# A nanobody against a recombinase zinc beta ribbon domain

The surface covered by this nanobody combines short strands, a cysteine-bearing loop, parts of two helices and an exposed loop following one of them. It belongs to a recombinase zinc beta ribbon domain-containing protein found in metagenomes. Nothing here rests on binding measurements: structures and effects are all predicted.

Target sequence: MKRATANQYLSKYILLRDSFPSDRDVVVCCTCGRLVSRFSNKSHAGHFIPKGMGGSSGVYYDERNCHAQGFSCNITLEGNRTEYWPFMEKKYGREVIEELRRKHRLPRRHSITEYGIMYREKYKELLKEFGLKR

Starting nanobody: EVQLVESGGGLVQPGGSLRLSCAASGGTSGNYATGWFRQAPGKEREFVAAIDWIDRNTAYADSVKGRFTISADNSKNTAYLQMNSLKPEDTAVYYCAKVWTAYSYDWGQGTLVTVSS

Computed backbone of the complex, before any changes:
């Protein structure tokens, strides 16, 4: 499986996971509160710990490291780290954040194909749970 | 900490209109959207509408599209729900909420809307 395809499945899963419970077509940007369509090219799966040089971090495919963000926060503000840090602390607490930082220093535990299949299946399961086709 | 205070509920005849207000006080407006939810007796709380404070993007439940309009006034830290063409099935307690994420809400106290002849 190509890296771009695996990353697409990760993004589809994260955006659906983070969708508004009463309107699954909409996500809330975790760092500014903007409402964005999860089908828009303006909605992104934003990484808390970004991809380092080489892109082989142990946390790139860790779903705790990825949350819905709008284009402005993810791209223009380069992840909006000032607001992402308090969000992560509130949602997970410091111990999970430190675990992610340690894991970031390690290589990926699985191949790109394995992560791609995992998130494809997670996405399909979540669609079924929410009664959705897409 | 931001507190939400709803107002504008009441009794109205079918086909009538009401405007609900959700005033935010205390603390800074932040990284959240504002939503309206409603709960009829014996039913689960359901989504009605939401608006963000930055771009004014909105979302609406299908049951209210075309009849209800959500808006926000940053200068007053207040969101509004204009409800037109009201039906008896719109009868519920209406709650304003801070929407921090898809899973995290801070609720107002609620305001009763009754649509009856």
């Amino acid at each position: 499986m190509k890296r771009a395809t695996a990353n697409q499945y990760l993004s589809k899963y994260i955006l659906l996971r983070d969708s508004f419970p009463s309107d699954r077509d909409v996500v809330v940007c975790c760092t500014c509160g903007r409402l964005v369509s999860r089908f828009s090219n303006k909605s992104h799966a934003g990484h808390f710990i970004p991809k380092g040089m080489g892109g082989s971090s142990g946390v790139y495919y860790d779903e705790r490291n990825c949350h819905a963000q709008g284009f402005s926060c993810n791209i223009t503000l380069e992840g909006n780290r000032t607001e992402y840090w308090p969000f992560m602390e509130k949602k997970y607490g410091r111990e999970v954040i430190e675990e992610l930082r340690r894991k970031h220093r390690l290589p990926r535990r699985h191949s790109i194909t394995e992560y791609g299949i995992m998130y494809r299946e997670k996405y399909k399961e979540l669609l079924k749970e929410f009664g959705l086709k897409r | 900490e931001v507190q939400l205070v709803e107002s504008g509920g009441g009794l109205v005849q079918p086909g009538g209109s009401l405007r609900l207000s959700c005033a935010a006080s205390g603390g800074t407006s932040g990284n959240y959207a504002t939503g309206w939810f409603r709960q009829a007796p014996g039913k689960e709380r359901e989504f009605v509408a939401a608006i963000d404070w930055i771009d004014r993007n909105t979302a609406y439940a299908d049951s209210v599209k075309g009849r209800f309009t959500i808006s926000a006034d940053n200068s007053k830290n207040t969101a509004y729900l204009q409800m037109n063409s009201l039906k008896p099935e719109d009868t519920a307690v209406y709650y304003c909420a801070k929407v921090w994420t898809a899973y995290s809400y801070d609720w107002g106290q609620g305001t009763l809307v009754t649509v009856s002849s």

Numbering runs sequentially along each chain, without an antibody scheme. Each round mutates the binder and compares it with the parent sequence, the best design up to that point.

## CDR3 and the target helices

Round 1. What does Y103→A do in CDR3?

Prediction: affinity is far lower. The tyrosine hydrogen-bonds to target D18, while the alanine variant has no reliable docked position. Alanine's methyl group cannot make that bond, but this alone need not explain so large a loss. The parent sequence stays.

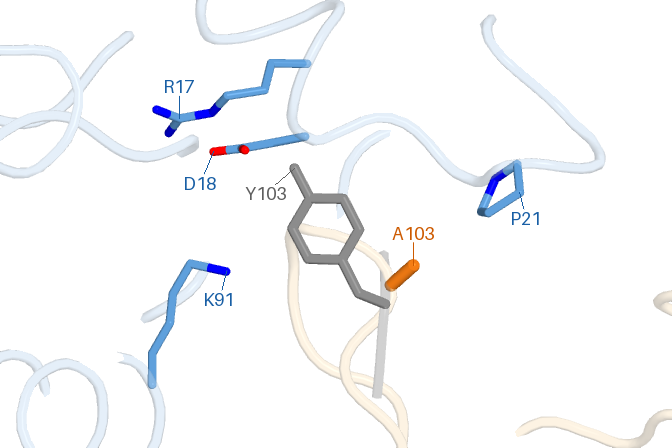
Y103→A near target R17, D18, P21 and K91, with the old side chain gray, the new one orange and target residues blue. Dashes in these pictures mark polar contacts in a single prediction; a bond that most other predictions lack is treated as absent in the text.

Round 2. How does S104→L, the next position along, fare?

Prediction: affinity is higher, and this becomes the parent sequence. Serine has no lasting contact, whereas leucine rests against K90 and K91 on a target helix. Lysine carries a long hydrocarbon stem beneath its charge, which probably gives leucine a nonpolar surface to cover.

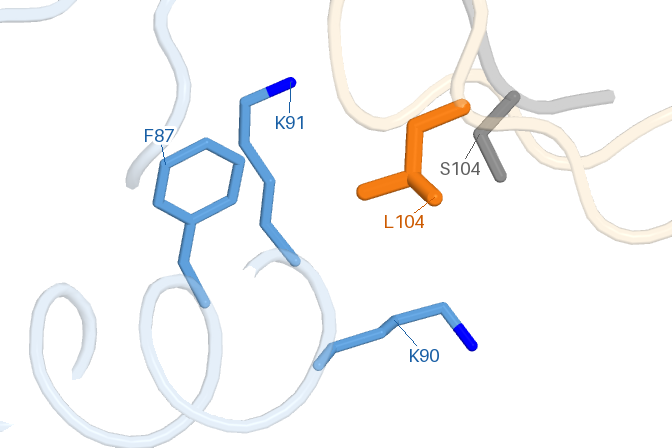
S104→L beside target F87, K90 and K91.

## The cysteine loop and the charged contacts

Round 3. What follows from I54→E in CDR2?

Prediction: the variant is far inferior by the score and is dropped. Isoleucine lies against target C32 and R34; with glutamate, no dependable complex emerges. An acid might seem a natural partner for arginine, but this spot appears to need nonpolar packing, and binder D55 already pairs with that charge.

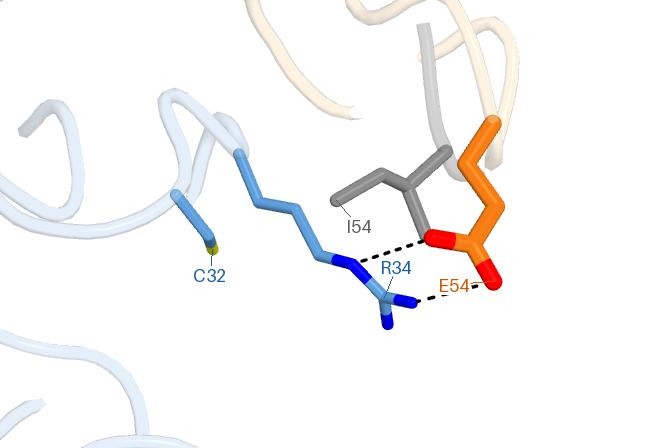
I54→E with target C32 and R34.

Round 4. What is the effect of N31→R in CDR1?

Prediction: affinity is about the same, so the parent sequence stands. Asparagine grazes target T31, C32, G33 and E83. Arginine brushes the first three and forms no salt bridge with E83, so its charge seems to go unused.

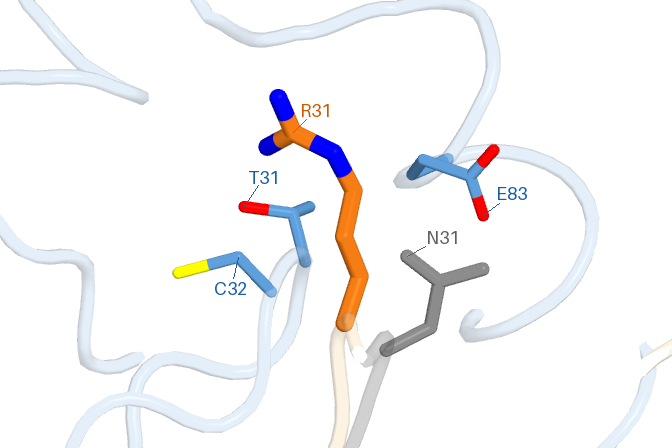
N31→R near target T31, C32 and E83.

Round 5. How does the design respond to D106→G in CDR3?

Prediction: affinity falls sharply, and the aspartate is kept. It forms a salt bridge with target K90, and the glycine variant cannot be placed with confidence. Losing the charge pair is a likely cause, though glycine may also loosen the loop.

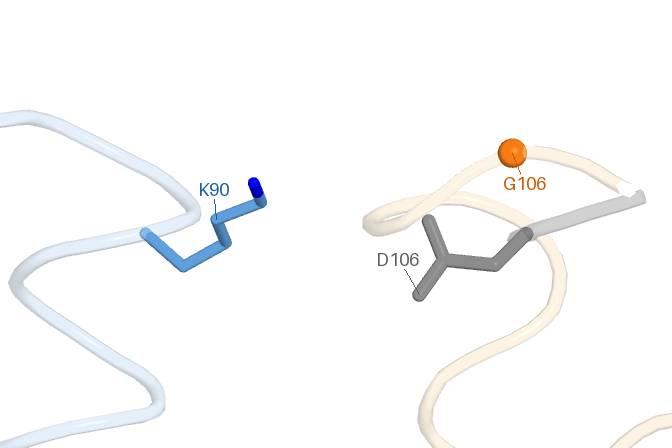
D106→G opposite target K90.

## The exposed loop and neighbouring strands

Round 6. What happens with Y103→F in CDR3?

Prediction: the two are about level by the score, and tyrosine remains. In the current parent sequence it touches target P21 and hydrogen-bonds to R24. Phenylalanine, lacking the hydroxyl, lies against target R17, D18 and K91 instead. Binder A59 also gains target D23, while binder F47 loses target S22. The hydrogen bond looks dispensable.

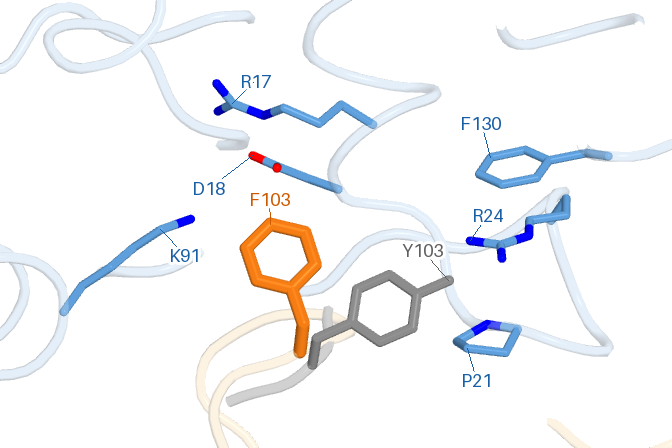
Y103→F among target R17, D18, P21, R24 and K91.

Round 7. Where does A59→V in CDR2 leave the design?

Prediction: it is superior by the score and is carried forward. Alanine only skims target D23, V26 and L35, while valine makes firm contact with D23. Its two extra methyl groups plausibly fill space that alanine leaves open.

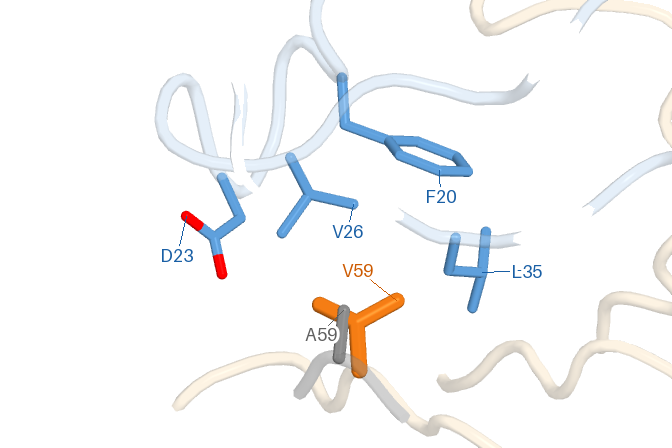
A59→V near target F20, D23, V26 and L35.

Round 8. What comes of N31→G in CDR1?

Prediction: affinity is essentially unchanged, and asparagine stays. Here it rests on target C32, whereas glycine only brushes target residues 30 to 33. Binder A33 and V99 also lose their contacts with target G33 and V28, respectively. Together with the arginine result, this suggests that the side chain at 31 contributes little.

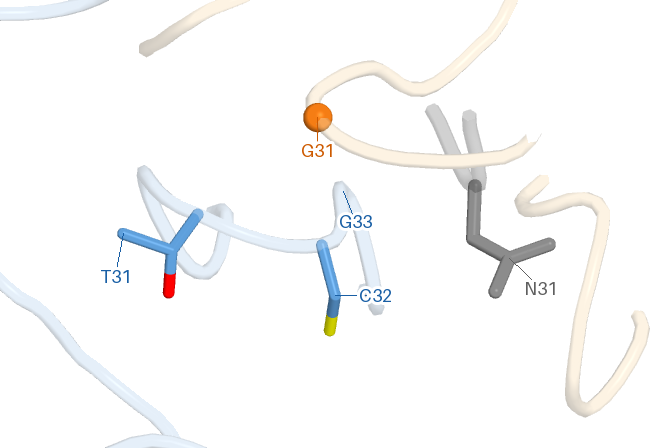
N31→G near target T31, C32 and G33, with the old binder laid onto the new pose.

Round 9. How does D52→R in CDR2 compare?

Prediction: affinity is much lower, and the mutation is discarded. Aspartate sits against target R34 and hydrogen-bonds to the backbone of target L35. The arginine variant finds no convincing binding position, probably because a long positive side chain crowds and repels R34 while giving up that backbone bond.

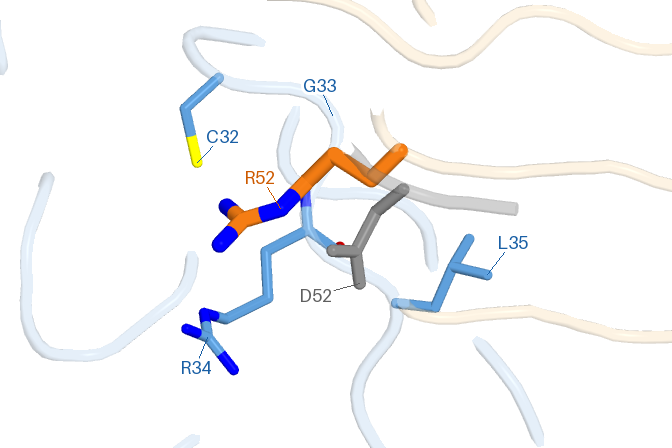
D52→R beside target C32, G33, R34 and L35.

Round 10. What does Y103→D bring to CDR3?

Prediction: affinity is higher, making this the new parent sequence. Tyrosine's packing on target P21 and hydrogen bond to R24 give way to a glancing touch on P21, so the contacts do not explain the gain. Aspartate may suit the nearby target arginines, though no salt bridge appears. A ring is evidently not essential here, and alanine's result in an earlier background remains unexplained.

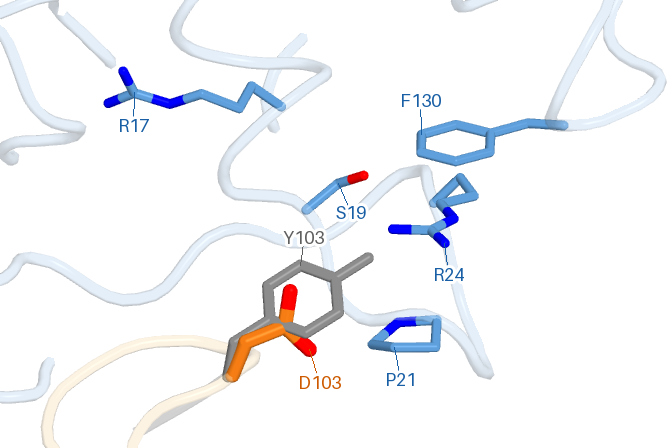
Y103→D near target R17, S19, P21 and R24.

## The aromatic patch and its rim

Round 11. What is the result of T101→S in CDR3?

Prediction: affinity hardly moves, so threonine is retained. Both residues lie against target F87, suggesting that threonine's methyl group is optional. Elsewhere, binder W100 gains target P86 and binder L104 gains F87, while binder D52 loses its packing on target L35.

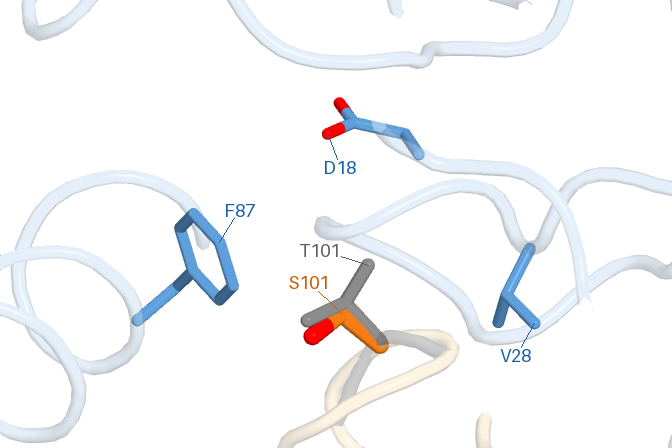
T101→S with target D18, V28 and F87.

Round 12. How does G30→S in CDR1 turn out?

Prediction: it is comparable by the score and is not adopted. Neither residue holds a steady contact with the target, which may explain the tolerance. Binder N31 and W100 pick up target C32 and P86, respectively, and binder D52 loses its packing on target L35.

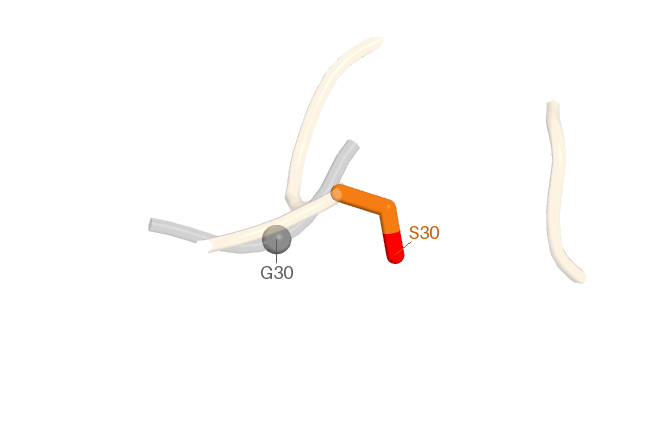
G30→S, with no target residue close enough to be drawn.

Round 13. What does I51→L do in CDR2?

Prediction: affinity is similar, leaving the parent sequence in place. These nonpolar isomers both just reach target L35, so the swap offers it little that is new. Binder W100 again gains target P86, with no net benefit.

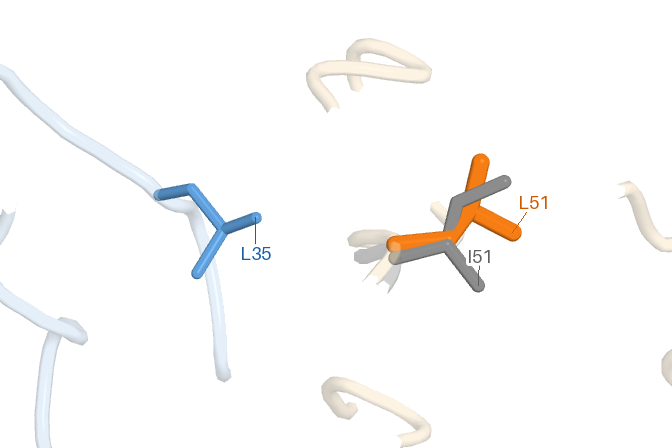
I51→L near target L35.

Round 14. What follows from A102→Y in CDR3?

Prediction: the variant ties roughly with the parent sequence by the score, and alanine stays. Alanine nestles against target F20, while the larger tyrosine lies on target R17 and D18. One contact surface seems to be traded for another of similar value.

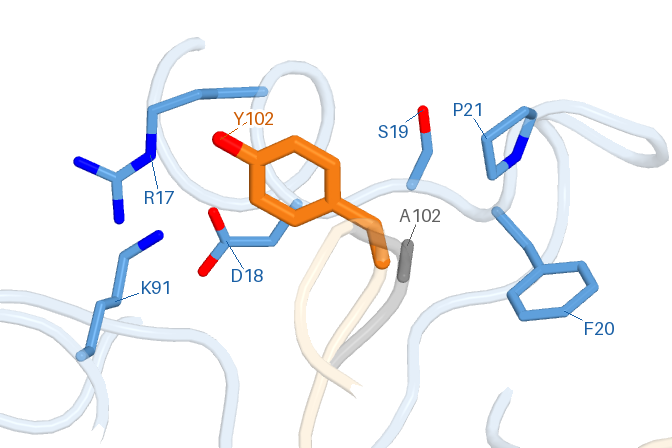
A102→Y near target R17, D18, S19 and F20.

Round 15. How does Y105→V fare in CDR3?

Prediction: affinity is lower, so tyrosine is kept. It only grazes target F20 and K90, and valine makes no lasting contact, although binder L104 gains target F87. Such light contacts hardly explain the loss; the ring may help support the shape of CDR3.

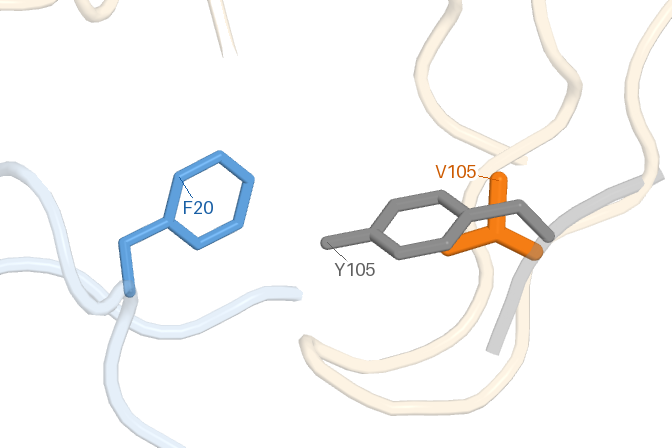
Y105→V near target F20.

Round 16. What is the effect of L104→S in CDR3?

Prediction: this reversion is inferior by the score, and leucine remains. Its packing on target K90 and K91 shrinks to a faint touch on K91, and a new contact between binder A33 and target L35 does not compensate. This mirrors round 2 and supports the value of covering the lysine stems.

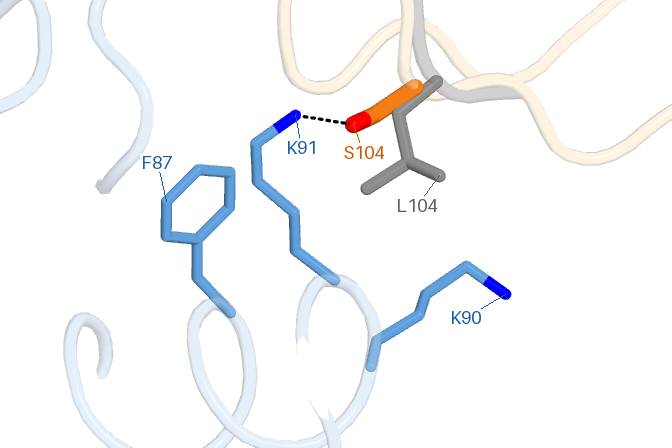
L104→S beside target F87, K90 and K91.

## The whole interface

The best design carries A59→V + Y103→D + S104→L. Its predicted affinity is far higher than that of the starting nanobody, and its interface is modelled with confidence.

Final nanobody: EVQLVESGGGLVQPGGSLRLSCAASGGTSGNYATGWFRQAPGKEREFVAAIDWIDRNTVYADSVKGRFTISADNSKNTAYLQMNSLKPEDTAVYYCAKVWTADLYDWGQGTLVTVSS

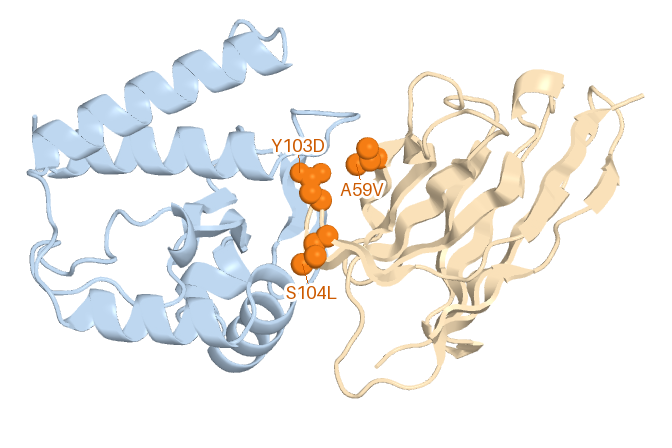
The final complex, with the target pale blue, the binder pale orange and side chains that differ from the start as orange spheres.

Around target C32, R34 and L35, the predictions favor nonpolar I54 and a short acid, D52, that reaches the L35 backbone. Binder D55 adds a salt bridge to R34 and N57 another backbone hydrogen bond, though neither is tested by mutation.

On the target helix, they favor leucine at binder position 104 across the K90 and K91 stems, and aspartate at 106 paired with K90. Binder W100 and T101 cover target F87. Binder F47, V59 and A102 surround target F20, with V59 also meeting target V26 in the final model. Aspartate is preferred at binder position 103 and tyrosine at 105, for less certain reasons.

The substitutions tried at binder positions 30, 31, 51, 101 and 102 make little predicted difference. The predictions argue most strongly against arginine at 52, glutamate at 54, alanine at 103 and glycine at 106, and also against shrinking 104 to serine or 105 to valine.